The target is an ASCH domain-containing protein from Actinomycetes; the chain used may be a single domain of it.

Target: MLFRSEILDGIRQGVVSLVFRRWRQPRVRAGSRLRTAIGLVEIRSIGPVDEREVSDADARRAGYPSADALRADLPQSGDLRLFRIGVGYAGPDPRAALREQDQLGAPELAALTERLARFDRAGPRGAWTATVLRIIAEHPARRAAELAELAGYPATEVFKRDVRKLKELGLTESLETGYRLSPRGRAVVDRLD

Starting design, a 63-residue minibinder: MKKFDVVYFEEDGKPYLEVEVLSTKMEMTLEFKDADEAKALKKYIEENNDFDPDPVNFNFIIV

Every structure and every binding outcome on this page is computed; none has been measured in the laboratory.

The first variant is F60L/V63F, with one substitution near the end of the binder's second helix and one at its last residue. It is expected to be a stronger binder than the starting design and becomes the reference. Phe60 packs on the target's Pro75 and Leu80; Leu60 gives up both and instead makes a backbone hydrogen bond to Arg24. Val63 packs on Trp23, Arg24 and Leu80, whereas Phe63 packs on Met1, Trp23 and Arg27 of the target and pairs backbone to backbone with Arg24. The binder's Asn59 also gains hydrogen bonds to Trp23 and to the backbone of Arg22. A plausible reason is that the larger aromatic ring at 63 covers more of this surface, but the two substitutions are not separated.

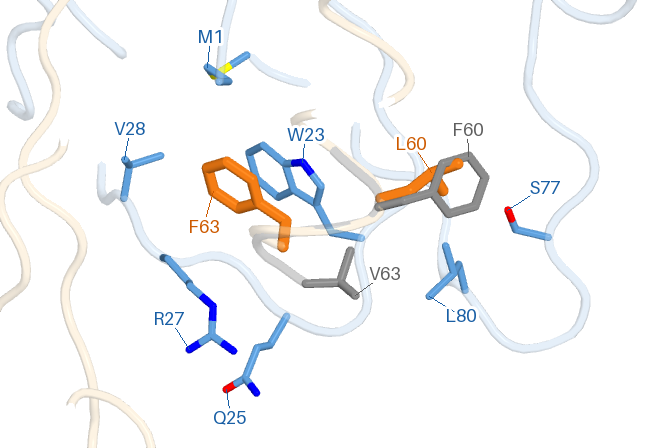
Close-up of F60L/V63F, with the old side chains gray, the new ones orange and the target's residues, among them Met1, Trp23, Arg27 and Leu80, blue. Here and below, any dashes link polar atoms that lie close in one sampled model; a bond that most other predictions lack is treated as absent in the text.

M28Y/F32W changes two residues of the binder's third strand. By the score it is far inferior to the reference, which stays. Met28 packs on the target's Met1 and Leu2, and Phe32 packs on Arg27. With Tyr28 and Trp32 the model no longer settles on a reliable placement, so there are no new contacts to interpret. Both new side chains are bulkier than the old, which may be more than these spots accept; which one does the damage is unknown.

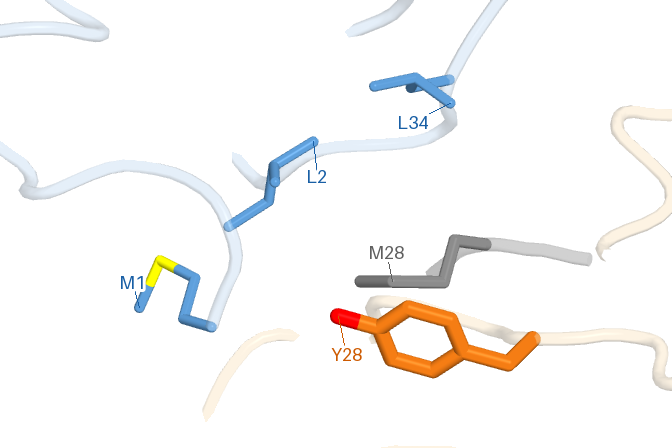
Close-up of M28Y, with the target's Met1, Leu2 and Leu34.

E31R/P55K puts a positive charge on the third strand and another at the start of the second helix. The pair is expected to hurt badly, and the reference is kept. Glu31 forms a salt bridge with the target's Arg29, packs on it, and pairs through its backbone with Arg27. Pro55 packs on Leu2, Phe3 and Arg4. Again the model finds no dependable pose for the variant. Both substitutions bring positive charge towards target arginines, so repulsion is a likely cause, though the shares of Arg31 and Lys55 cannot be told apart.

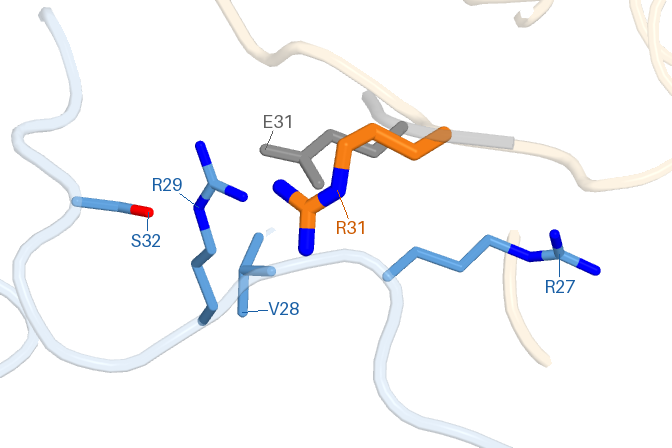
Close-up of E31R, with the target's Arg27, Val28, Arg29 and Ser32.

M1Q/E18L changes the binder's first residue and one in its second strand. This variant is expected to be a weaker binder, and the reference does not change. Gln1 still packs on the target's Glu176, as Met1 does, and adds a hydrogen bond to it. Leu18 still packs on Arg164 but loses Glu18's salt bridges with Arg164 and Lys167. Asn59 also loses its hydrogen bonds to Trp23 and the Arg22 backbone. The lost negative charge at 18 probably contributes, since a neutral side chain cannot answer those two bases, but Gln1 is not ruled out.

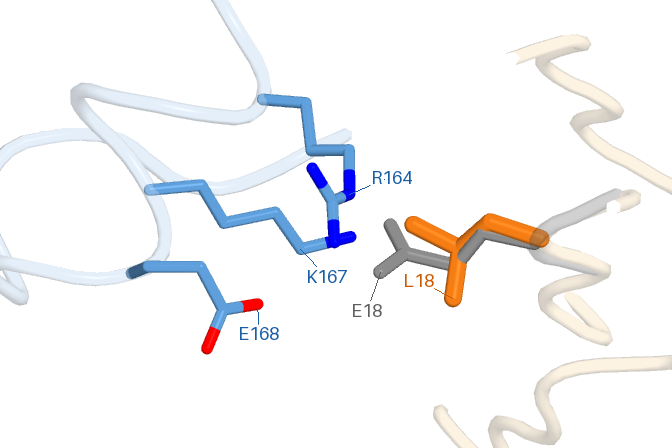
Close-up of E18L, with the target's Arg164, Lys167 and Glu168.

L22Q/E27Q swaps a loop residue and a third-strand residue for glutamine. It is expected to reduce affinity greatly, so the reference stands. Leu22 packs on the target's Ser174 and Leu175; Gln22 makes only slight contact with Leu175 and Glu176. Glu27 forms salt bridges with Arg35, Arg95 and Lys167. Gln27 keeps the backbone pairing with Arg35 and hydrogen-bonds to both arginines, but it carries no charge. That loss may explain much of the drop, with the weaker packing at 22 as a possible partner.

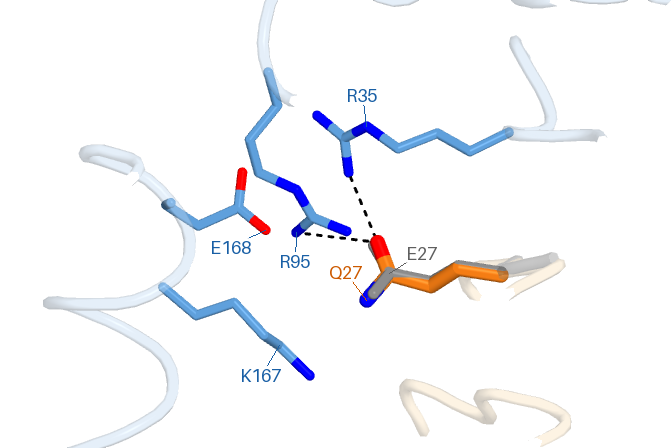
Close-up of E27Q, with the target's Arg35, Arg95, Lys167 and Glu168.

V56A trims a single side chain in the second helix. On its own it is expected to hurt badly, and the reference is unchanged. Val56 only grazes the target's Arg4 and Pro75, and Ala56 only grazes Arg24. Around it, Pro55 loses its packing on Phe3 and Arg4, and Phe58 loses Met1. The smaller side chain may seat the helix less well, but such light direct contacts do not account for so large an effect.

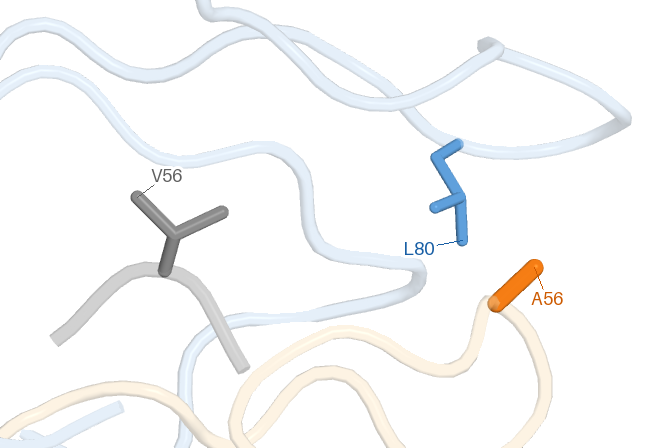
Close-up of V56A, the old binder laid onto the new pose, with the target's Leu80.

Y8W exchanges one aromatic residue for a larger one on the first strand. By the score the variant is level with the reference, which is retained. Tyr8 makes slight contact with the target's Arg161, while Trp8 packs on it properly. Elsewhere, the binder's Leu41 picks up packing on Arg27 and Phe58 loses Met1. The extra contact at position 8 seems to count for little here.

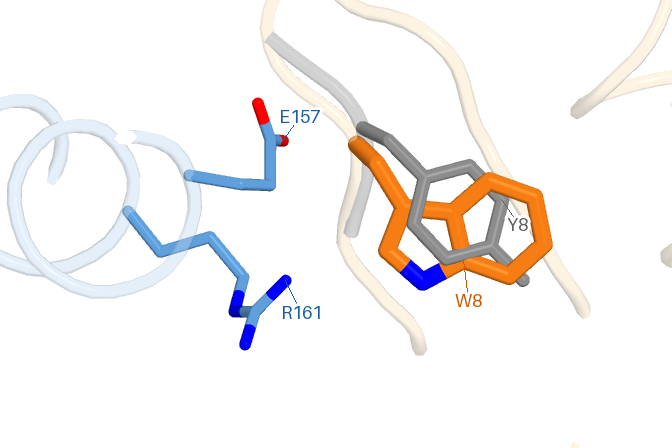
Close-up of Y8W, with the target's Glu157 and Arg161.

V21I/E27M pairs a small enlargement on the second strand with the removal of a charge on the third. It is expected to be a much weaker binder, and the reference stays in place. Ile21 packs on the target's Leu2 just as Val21 does. Met27 keeps the backbone pairing with Arg35 and packs on Arg35 and Arg95, but all three of Glu27's salt bridges are gone. Asn59 also loses its hydrogen bonds. Missing charge at 27 is the likelier cause, as with Gln27, though neither pair isolates it.

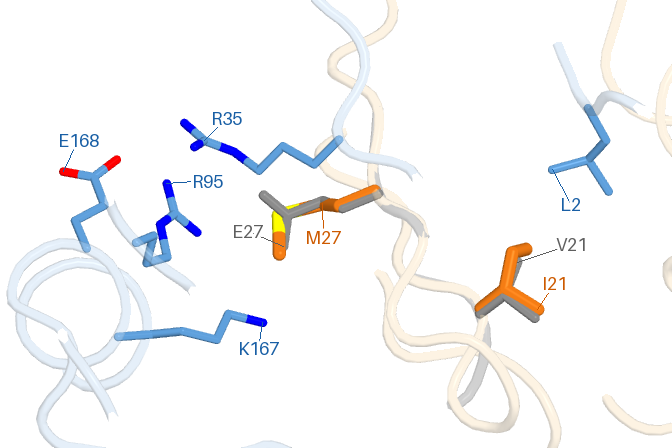
Close-up of V21I/E27M, with the target's Leu2, Arg35, Arg95, Lys167 and Glu168.

M1F places an aromatic ring at the binder's first residue. It is expected neither to help nor to hurt, and the reference is kept. Met1 packs on the target's Glu176, which Phe1 only brushes, and the binder's Met28 loses its packing on Leu2. That these losses cost nothing noticeable suggests that the contact at position 1 is not critical.

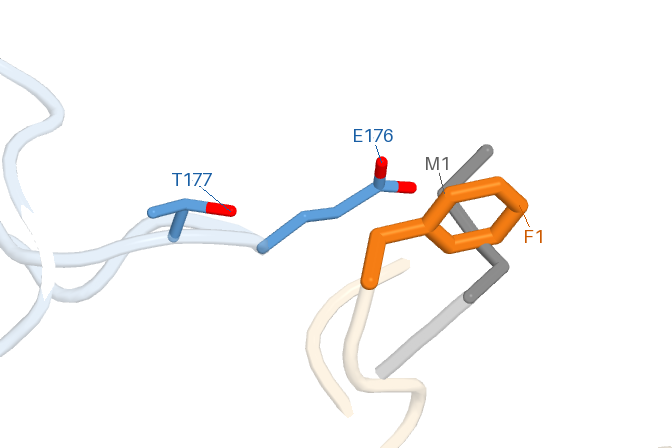
Close-up of M1F, with the target's Glu176 and Thr177.

F9W/P55L alters the first strand and the start of the second helix. By the score it is far inferior, and the reference remains. Phe9 packs on the target's Arg164, and Trp9 packs on both Arg161 and Arg164. Pro55, by contrast, packs on Leu2, Phe3 and Arg4, while Leu55 has no lasting contact with the target. The whole pose shifts, and Val21 loses Leu2. The loss at 55 is the more visible change, but with the binder moved, neither substitution can be blamed alone.

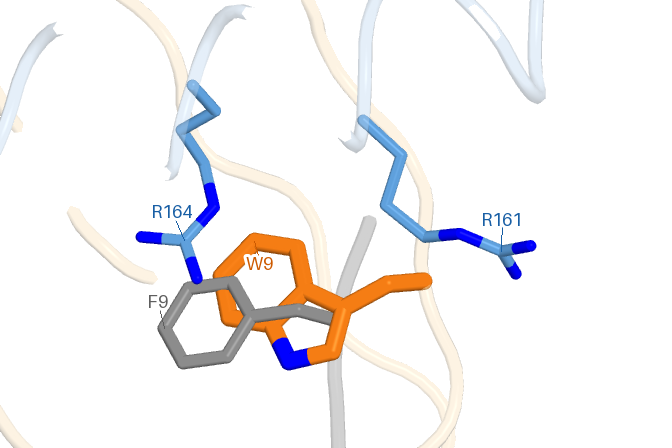
Close-up of F9W, with the target's Arg161 and Arg164.

E46Q removes a negative charge from the first helix. The expected affinity is essentially the same, so the reference is not replaced. Glu46 lies near the target's Lys160 with only slight contact, whereas Gln46 hydrogen-bonds to Glu157. A neutral side chain can sit beside that acid without repulsion, yet the new bond brings no predicted gain.

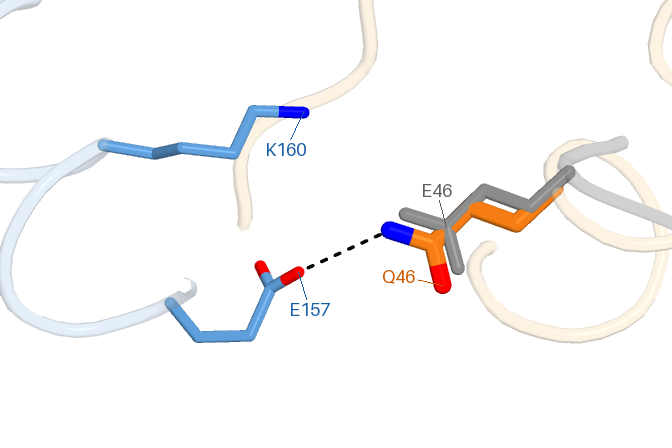
Close-up of E46Q, with the target's Glu157 and Lys160.

E27Y/P55N puts an aromatic residue on the third strand and a polar one at the start of the second helix. It is expected to reduce affinity severely, and the reference holds. Tyr27 packs on and hydrogen-bonds to the target's Arg35 and Arg95, but it loses the salt bridges with them and with Lys167, as well as the backbone pairing with Arg35. Asn55 keeps none of Pro55's packing. The pose shifts here too, and Val21 and Met26 both lose Leu2. The lost charge at 27 probably matters, but this pair leaves the share of Asn55 open.

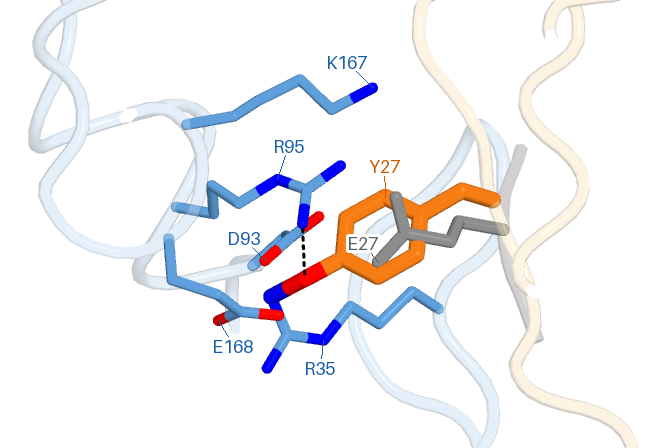
Close-up of E27Y, with the target's Arg35, Asp93, Arg95, Lys167 and Glu168.

K25R keeps the positive charge at the start of the third strand. The variant is expected to bind about as well as the reference, which carries on. Lys25 hydrogen-bonds to the backbone of the target's Ser174. Arg25 does the same and adds a salt bridge with Glu173, but it also comes close to the like-charged Arg180, and Asn59 loses its hydrogen bonds. Gains and losses may simply cancel.

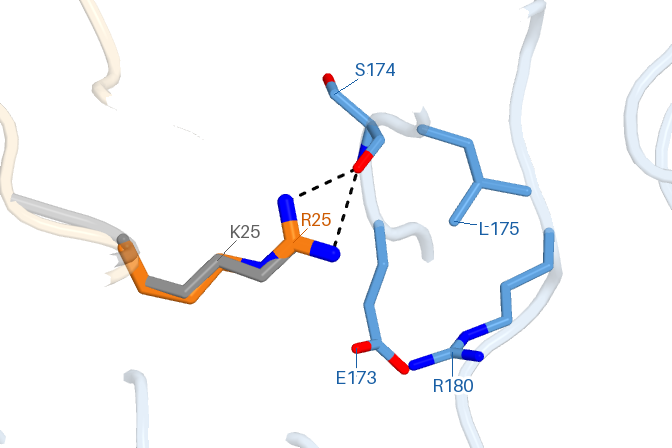
Close-up of K25R, with the target's Glu173, Ser174, Leu175 and Arg180.

I62L swaps one aliphatic residue for another of the same size near the end of the second helix. No real difference is expected, and the reference stays. In both designs the contact from position 62 is a backbone hydrogen bond to the target's Arg27, which does not rely on the side chain. That fits the flat result.

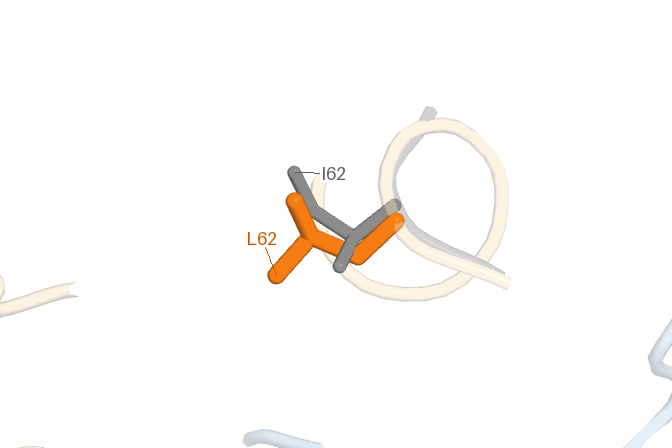
Close-up of I62L, where no target residue is close enough to be drawn.

F9M/E20R changes the first strand and reverses a charge on the second. It is expected to be a far weaker binder, and the reference is kept. Met9 still packs on the target's Arg161 and Arg164. Glu20 forms a salt bridge with Lys167; Arg20 faces that lysine with like charge, although it packs on Ser174 and hydrogen-bonds to the backbone of Leu175. Asp5 loses its contacts with Ser174. Repulsion at 20 is the likely main cause, but Met9 may share in it.

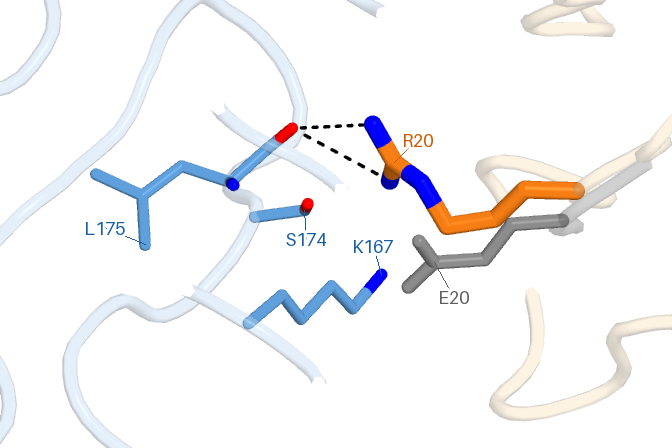
Close-up of E20R, with the target's Lys167, Ser174 and Leu175.

N59D turns a neutral residue of the second helix into an acidic one. It is expected to enhance affinity, and it becomes the new reference, on top of Leu60 and Phe63. Asn59 hydrogen-bonds to the target's Trp23 and to the backbone of Arg22. Asp59 keeps the bond to Trp23, packs on it, and gives up the one to Arg22 for a salt bridge with Arg21. Phe63 also gains packing on Pro26 and backbone pairing with Gln25. The new negative charge beside an arginine is the simplest explanation.

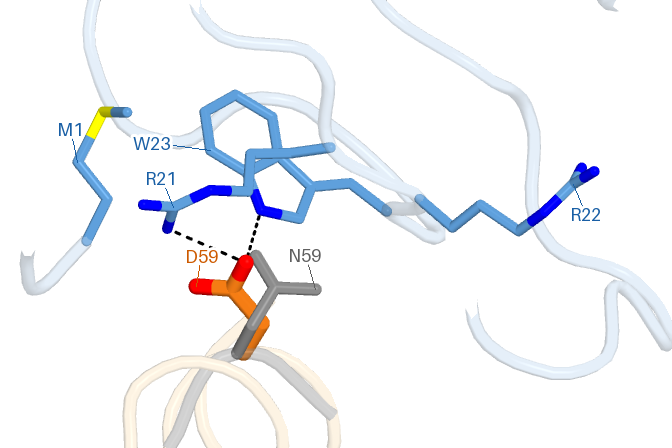
Close-up of N59D, with the target's Met1, Arg21, Arg22 and Trp23.

E27Y is now tried alone, on the reference that carries Asp59. It is expected to hurt badly, and the reference is unchanged. Tyr27 keeps the backbone pairing with the target's Arg35, and it packs on and hydrogen-bonds to Arg35 and Arg95. What it lacks is Glu27's charge, and with it the salt bridges to Arg35, Arg95 and Lys167. Lys25 also loses its bond to the Ser174 backbone and sits near the like-charged Arg99 and Arg180. Packing and hydrogen bonds apparently do not make up for the missing acid.

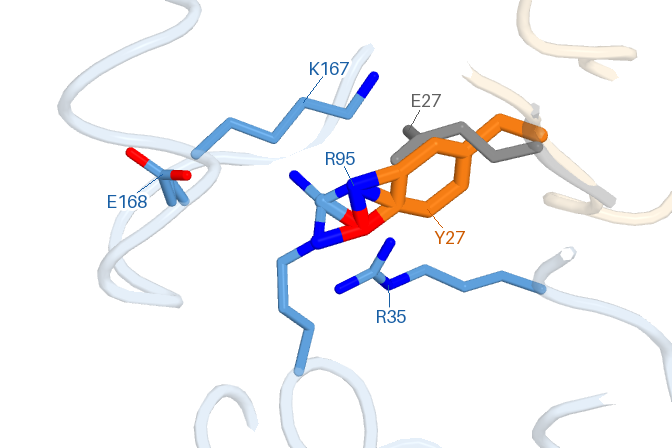
Close-up of E27Y, with the target's Arg35, Arg95, Lys167 and Glu168.

The best design overall is therefore the starting one with N59D/F60L/V63F, and it is expected to be a much stronger binder than the start.

Final design: MKKFDVVYFEEDGKPYLEVEVLSTKMEMTLEFKDADEAKALKKYIEENNDFDPDPVNFDLIIF

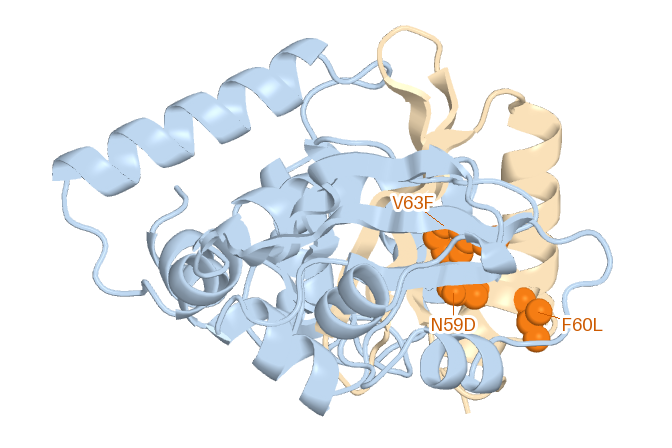
The whole final complex, target pale blue and binder pale orange, with the side chains that differ from the start as orange spheres.

This target shows the binder a largely basic surface, and the predictions favor answering it with acids. Position 27 is the clearest case: Glu reaches Arg35, Arg95 and Lys167, and Gln, Met and Tyr all do far worse, with Tyr confirmed on its own. Glu18, Glu20 and Glu31 appear to play similar parts near Arg164, Lys167 and Arg29, though each was changed only alongside another residue. Asp59, beside Arg21, is a gain seen in isolation.

At the end of the second helix, the predictions favor Leu60 with Phe63, whose ring lies against Met1, Trp23, Pro26 and Arg27; the two were tested only together. Val56 is worth keeping, since even Ala is costly. Pro55, Leu22, Met28 and Phe32 are best left alone as well, because every variant that changes them falls far behind, though always with a second substitution. Positions 1, 8, 25, 46 and 62 are more forgiving: Phe1, Trp8, Arg25, Gln46 and Leu62 each change little. What the predictions advise against most is giving up an acid that faces the target's arginines and lysines, or putting a positive charge in its place.